User: The target is the plasmid stabilization protein ParE from Mucilaginibacter: MIYEVIFRLKAEKDLEDIQDYYNKTLPILTDKFFLEFFGTMKFVEREPQLFQIRYQSIRIAPLYQFPYGIHYKEAKNKIIVYRVLHTKRYFK

The starting minibinder has 86 residues: QDLEDLLSNPKKRKYVKNNLREFIELYEKFENGGFNVYVVEDDDDDEDFDVSELSEEQRERAYRFMRKLMNRAFPTARRLLRELEQ

Where does it sit?

Reply: Binder helices 2 and 3 cover a hydrophobic patch around target Leu35 and Phe38, while a binder strand pairs with target Val5 and Phe7. All structures and outcomes here are computed, and none has been measured. Each step makes substitutions in the best binder so far, the reference, and is compared with it.

User: In helix 2, Glu22 touches target Gly39 and Lys42 and forms a salt bridge with Arg46. What does E22D do?

Reply: Predicted affinity rises, and this becomes the reference. Asp22 keeps the same partners, so the contacts leave the gain unexplained.

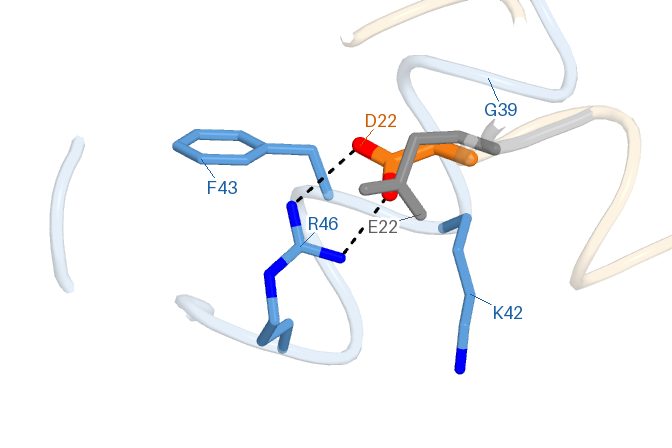
E22D, old side chain gray and new orange, with target Gly39, Lys42, Phe43 and Arg46 in blue. Dashes in these pictures mark polar contacts in a single prediction; some don't hold up in repeat predictions, and the text doesn't count them.

User: And F23L+K29R+Y38L+L80M? Phe23 covers target Leu35 and Phe38, Lys29 pairs with target Glu45, Tyr38 lines the target strand, and Leu80 grazes target Leu35.

Reply: It underperforms badly in silico, with no reliable placement. Losing two aromatic rings may weaken packing, but no substitution is isolated.

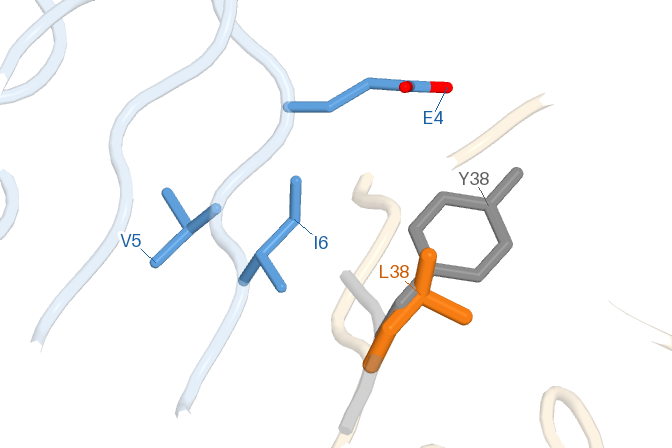
Y38L beside target Glu4, Val5 and Ile6.

User: What about N19I+F30L+N36K+F65M? Asn19 hydrogen-bonds to target Glu36 and Thr40, Phe30 lacks steady contact, Asn36 pairs with target Val5, and Phe65 touches target Glu12, Leu15 and Glu16.

Reply: The set is predicted to be harmless but is not kept. Ile19 trades hydrogen bonds for packing on target Leu35, Lys36 preserves the backbone pairing, and Met65 reaches target Phe7. Gains and losses may cancel.

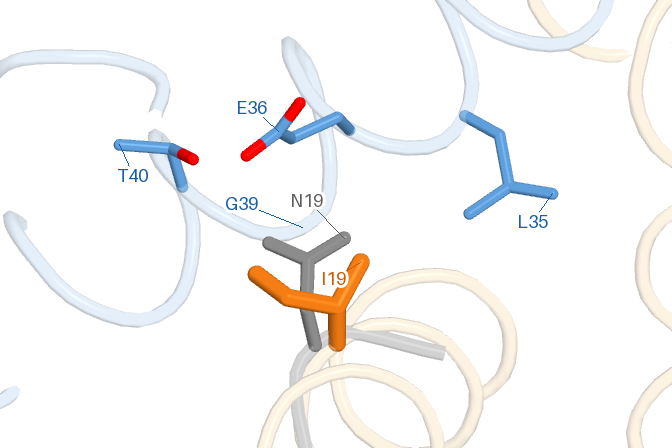
N19I with target Leu35, Glu36, Gly39 and Thr40.

User: Ala73, in helix 3, rests against target Phe34 and Leu35. How does A73F fare?

Reply: Predicted affinity falls sharply. The ring adds target Thr30 and Asp31, but binder helix 2 loses contacts, suggesting that bulk here pries the interface apart.

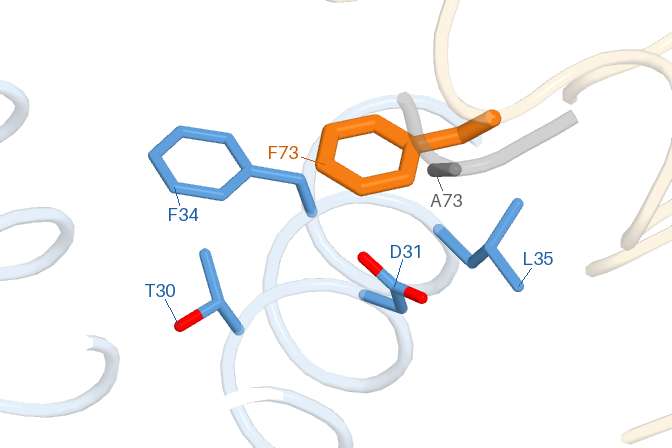
A73F among target Thr30, Asp31, Phe34 and Leu35.

User: What if F23R replaces the ring lying on target Leu35 and Phe38?

Reply: That is expected to hurt greatly. Arg23 hydrogen-bonds to the backbone of target Leu35 but leaves Phe38. A charge probably suits this hydrophobic patch poorly.

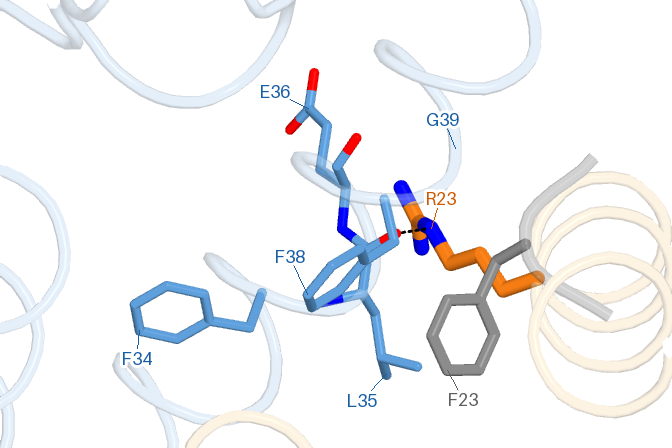
F23R near target Leu35, Glu36 and Phe38.

User: Loop residue Phe49 leans on target Ile6 and Lys78. Does F49M matter?

Reply: Predicted affinity holds level, and the reference stays. Met49 loses that packing but keeps a backbone hydrogen bond to target Lys78, so the ring seems dispensable.

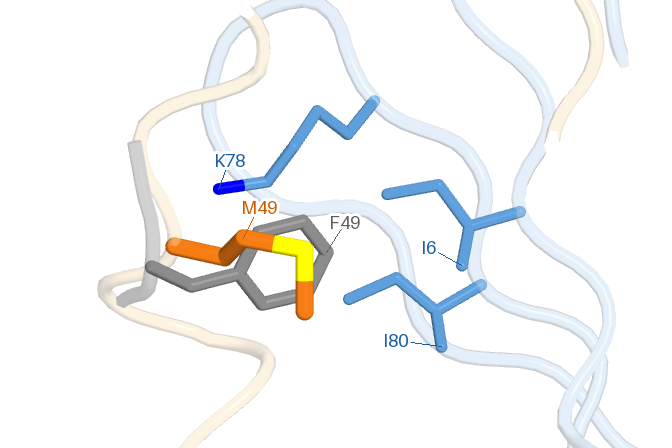
F49M with target Ile6, Lys78 and Ile80.

User: And Y15A+D22Q+V51H+R72Y? Tyr15 contacts target Glu36 and Tyr64, and Val51 target Glu4 and Lys78. Asp22 and Arg72 form salt bridges with target Arg46 and Asp31, respectively.

Reply: It is far inferior by the score. Ala15 loses contact, while Gln22, His51 and Tyr72 hydrogen-bond to target Arg46, Glu4 and Asn23, respectively. Both salt bridges vanish, which plausibly contributes.

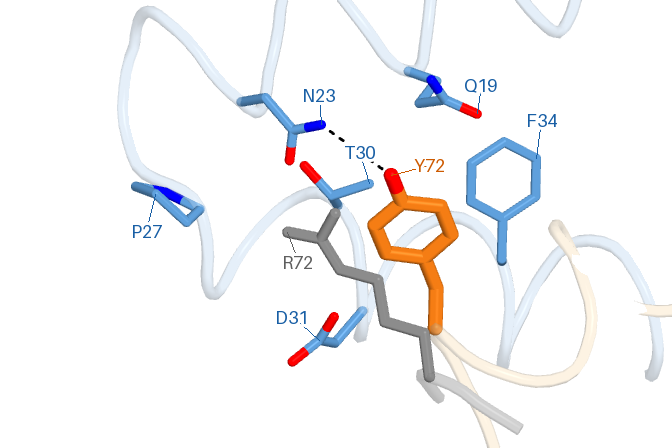
R72Y near target Gln19, Asn23, Thr30, Asp31 and Phe34.

User: How about F23Y+E41A+D43A+L69E? Phe23 and Leu69 share target Phe38, while the backbones of Glu41 and Asp43 hydrogen-bond to target Arg8.

Reply: This underperforms in silico. Tyr23 keeps its packing, but both alanines lose those bonds. Glu69 hydrogen-bonds to target Gln19 yet puts charge against Phe34 and Phe38, a possible cost.

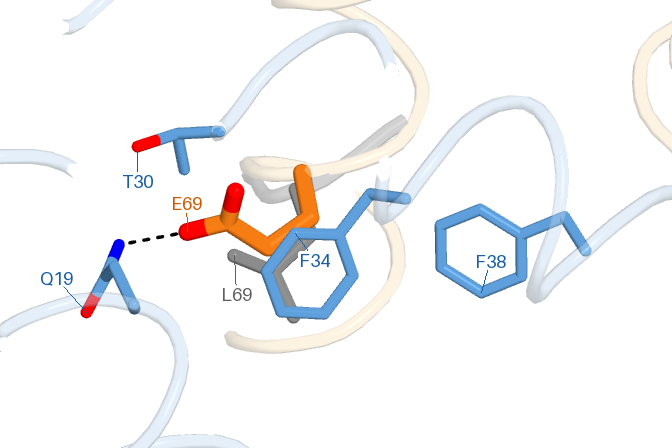
L69E with target Gln19, Thr30, Phe34 and Phe38.

User: F23L+D43E again changes the ring on target Leu35 and Phe38 and a loop contact with target Arg8. What happens?

Reply: It is predicted to be very harmful. Leu23 still reaches both hydrophobic partners, but Glu43 loses its hydrogen bond and binder Tyr15 leaves target Glu36. Leucine may fill the patch less well, though either substitution could be responsible.

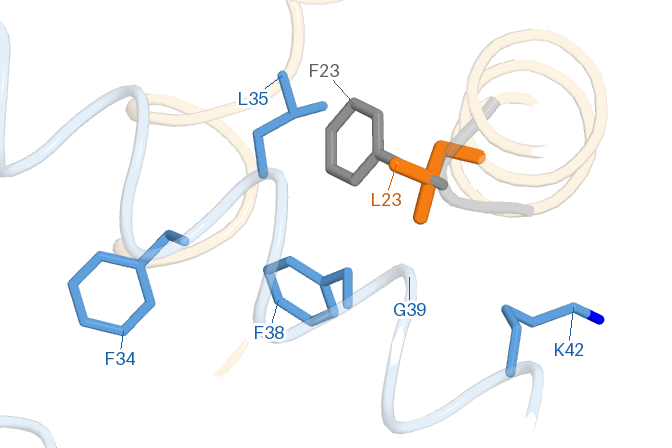
F23L near target Phe34, Leu35 and Phe38.

User: What of Y15Q+F35H? Tyr15 meets target Glu36 and Tyr64, and Phe35, on the strand, meets target Val5 and Glu45.

Reply: It roughly ties by the score and is not adopted. Gln15 has no steady partner, while His35 hydrogen-bonds to target Glu45. Neither original side chain appears essential.

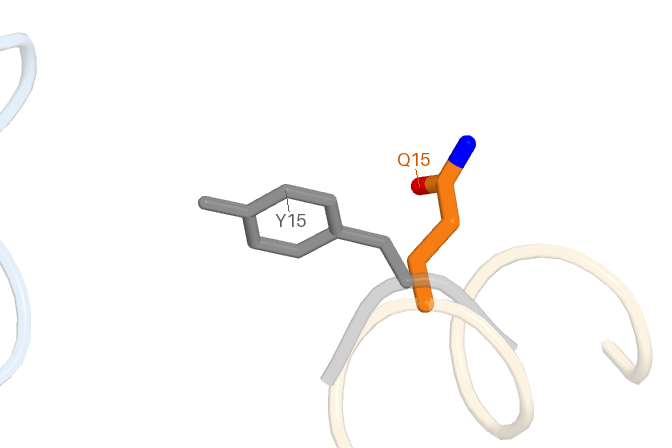
Y15Q, with the old binder overlaid on the new pose.

User: And F35V+N36A? Phe35 touches target Val5 and Glu45, while Asn36 touches target Glu4 and pairs with Val5.

Reply: The pair outperforms in silico and becomes the reference. Val35 lies against target Tyr3, whose backbone now hydrogen-bonds to binder Gly34 and Ala36. Smaller side chains may let the strand pairing extend, though neither earns separate credit.

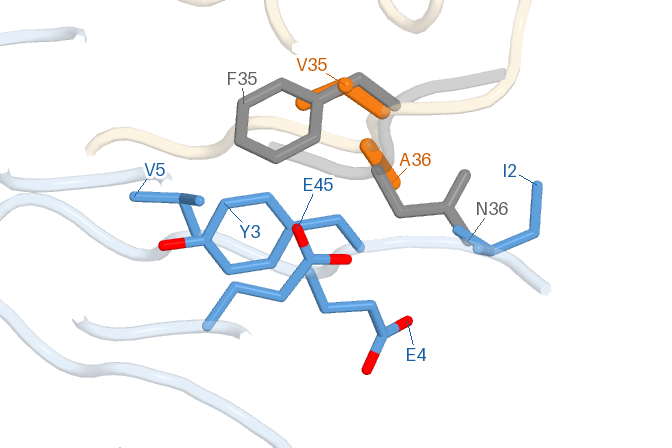
F35V+N36A beside target Tyr3, Glu4, Val5 and Glu45.

User: What does E41P+D44W+D46A+F65K do? Glu41 bonds through its backbone to target Arg8, which binder Asp44 and Asp46 only graze. Phe65 touches target Glu12 and Leu15.

Reply: It is superior by the score, and all four carry forward. The three new loop residues make little contact, while Lys65 forms salt bridges with target Glu12 and Glu16. Matching that acidic pair is the likeliest benefit, but it is not tested alone.

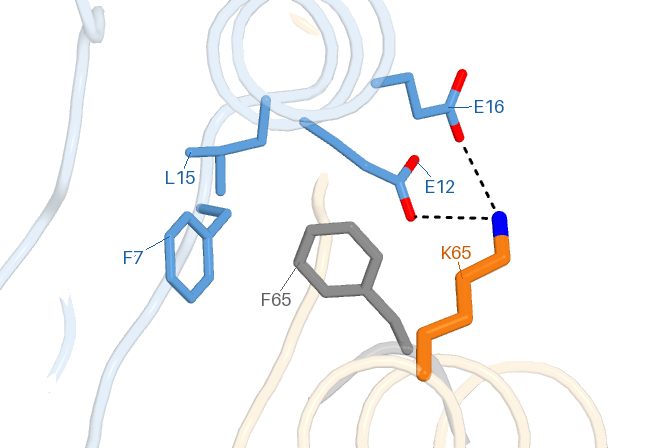
F65K with target Phe7, Glu12, Leu15 and Glu16.

User: And F23V+V40F? Phe23 covers target Leu35 and Phe38, while Val40 touches target Ile6 and pairs with Phe7 and Leu9.

Reply: Predicted affinity falls steeply. Val23 no longer reaches target Phe38, and Phe40 keeps its packing but loses the backbone pairing. One may be too small and the other too bulky.

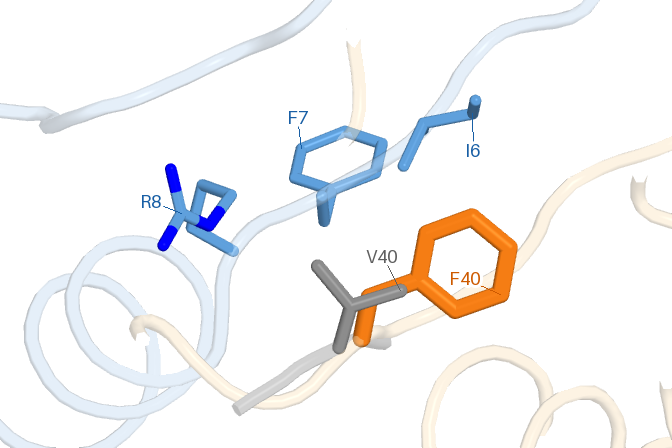
V40F beside target Ile6, Phe7 and Arg8.

User: How does D2N+Y15M+N19S+E25V fare? Asp2 pairs with target Lys32, Tyr15 and Asn19 hydrogen-bond to target Glu36, and Glu25 skims target Lys42 and Arg46.

Reply: It is expected to hurt badly. The binder shifts, putting Met15 on target Ile28 and Lys32, and Ser19 on target Asp31. Asn2 and Val25 lack partners. The lost polar contacts may have helped position the helices.

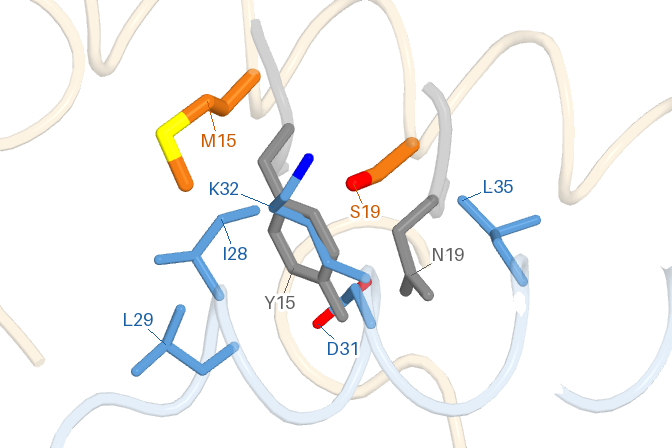
Y15M+N19S near target Ile28, Asp31 and Lys32, with the old binder overlaid on the new pose.

User: What about N19D+D48Y+M66K+L80T? Asn19 bonds to target Glu36 and Thr40, Asp48 pairs with target Lys76, Met66 contacts target Phe7 and Phe38, and Leu80 grazes target Leu35.

Reply: By the score it is far inferior. The binder moves, and none of the four holds a steady contact. Asp19 may repel target Glu36, and Lys66 brings charge to an aromatic surface.

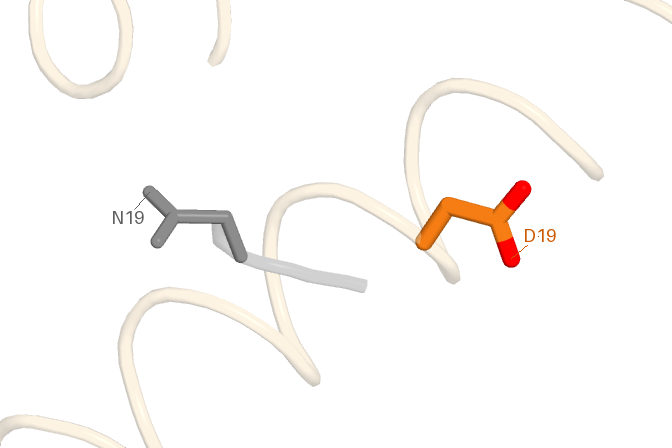
N19D, with the old binder superimposed on the new pose.

User: And Y15W+V35I+R72S+L80A? Tyr15 meets target Glu36 and Tyr64, Arg72 pairs with target Asp31, and Val35 and Leu80 only brush the target.

Reply: It underperforms severely in silico. The pose changes, Trp15 lands on target Leu35, and the other three make little or no contact. Added bulk or the lost salt bridge could be responsible.

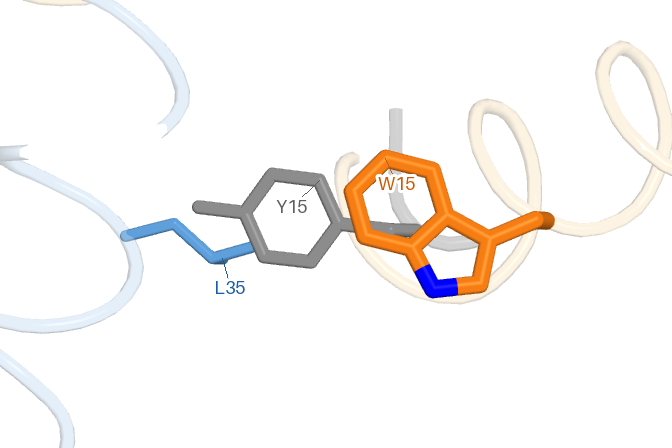
Y15W near target Leu35, with the old binder overlaid on the new pose.

User: What does Y15R alone do to the tyrosine's hold on target Glu36 and Tyr64?

Reply: It is predicted to be harmless, and the reference stays. Arg15 retains only target Tyr64, suggesting that the hydrogen bond to Glu36 matters little.

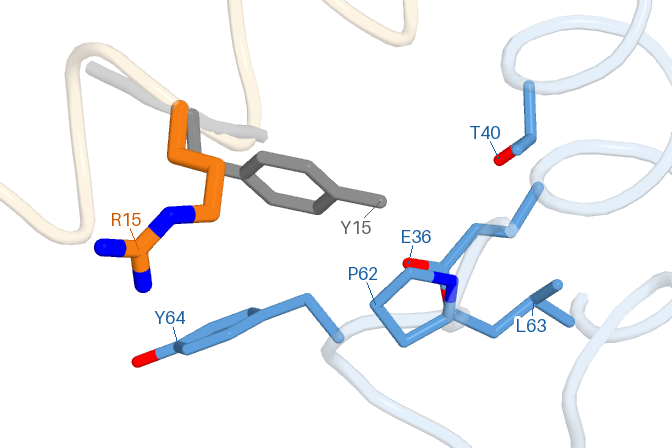
Y15R near target Glu36, Thr40 and Tyr64.

User: Which design is best overall?

Reply: The one carrying E22D+F35V+N36A+E41P+D44W+D46A+F65K, far superior to the start by the score: QDLEDLLSNPKKRKYVKNNLRDFIELYEKFENGGVAVYVVPDDWDAEDFDVSELSEEQRERAYRKMRKLMNRAFPTARRLLRELEQ

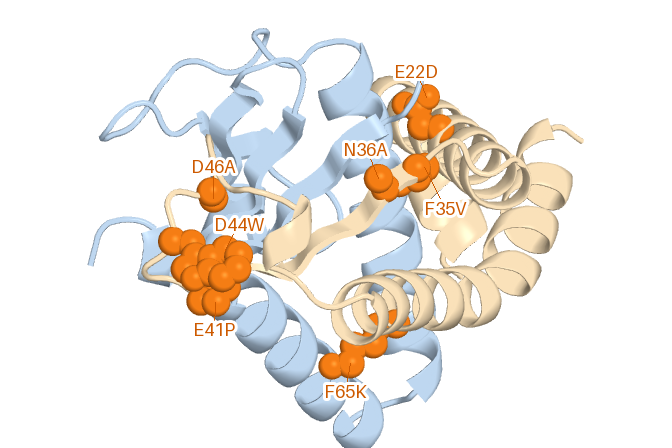
The final complex, target pale blue and binder pale orange, with substituted side chains as orange spheres.

User: What does this target want from a binder?

Reply: The predictions favor a hydrophobic core of binder Phe23, Met66 and Leu69 around target Phe38, with a small Ala73 against target Leu35. They also favor extended strand pairing along target Tyr3 to Leu9, with compact side chains at binder positions 35, 36 and 40.

Around that core, they favor complementary charges: Asp22 for target Arg46, Lys65 for target Glu12 and Glu16, and Arg72 for target Asp31. Binder positions 15 and 49 tolerate some variation.

The clearest things to avoid are arginine at binder position 23 and a bulky ring at 73. Every step replacing Phe23 fares worse, as do those adding charge at 66 or 69, though most of that evidence comes from combined substitutions.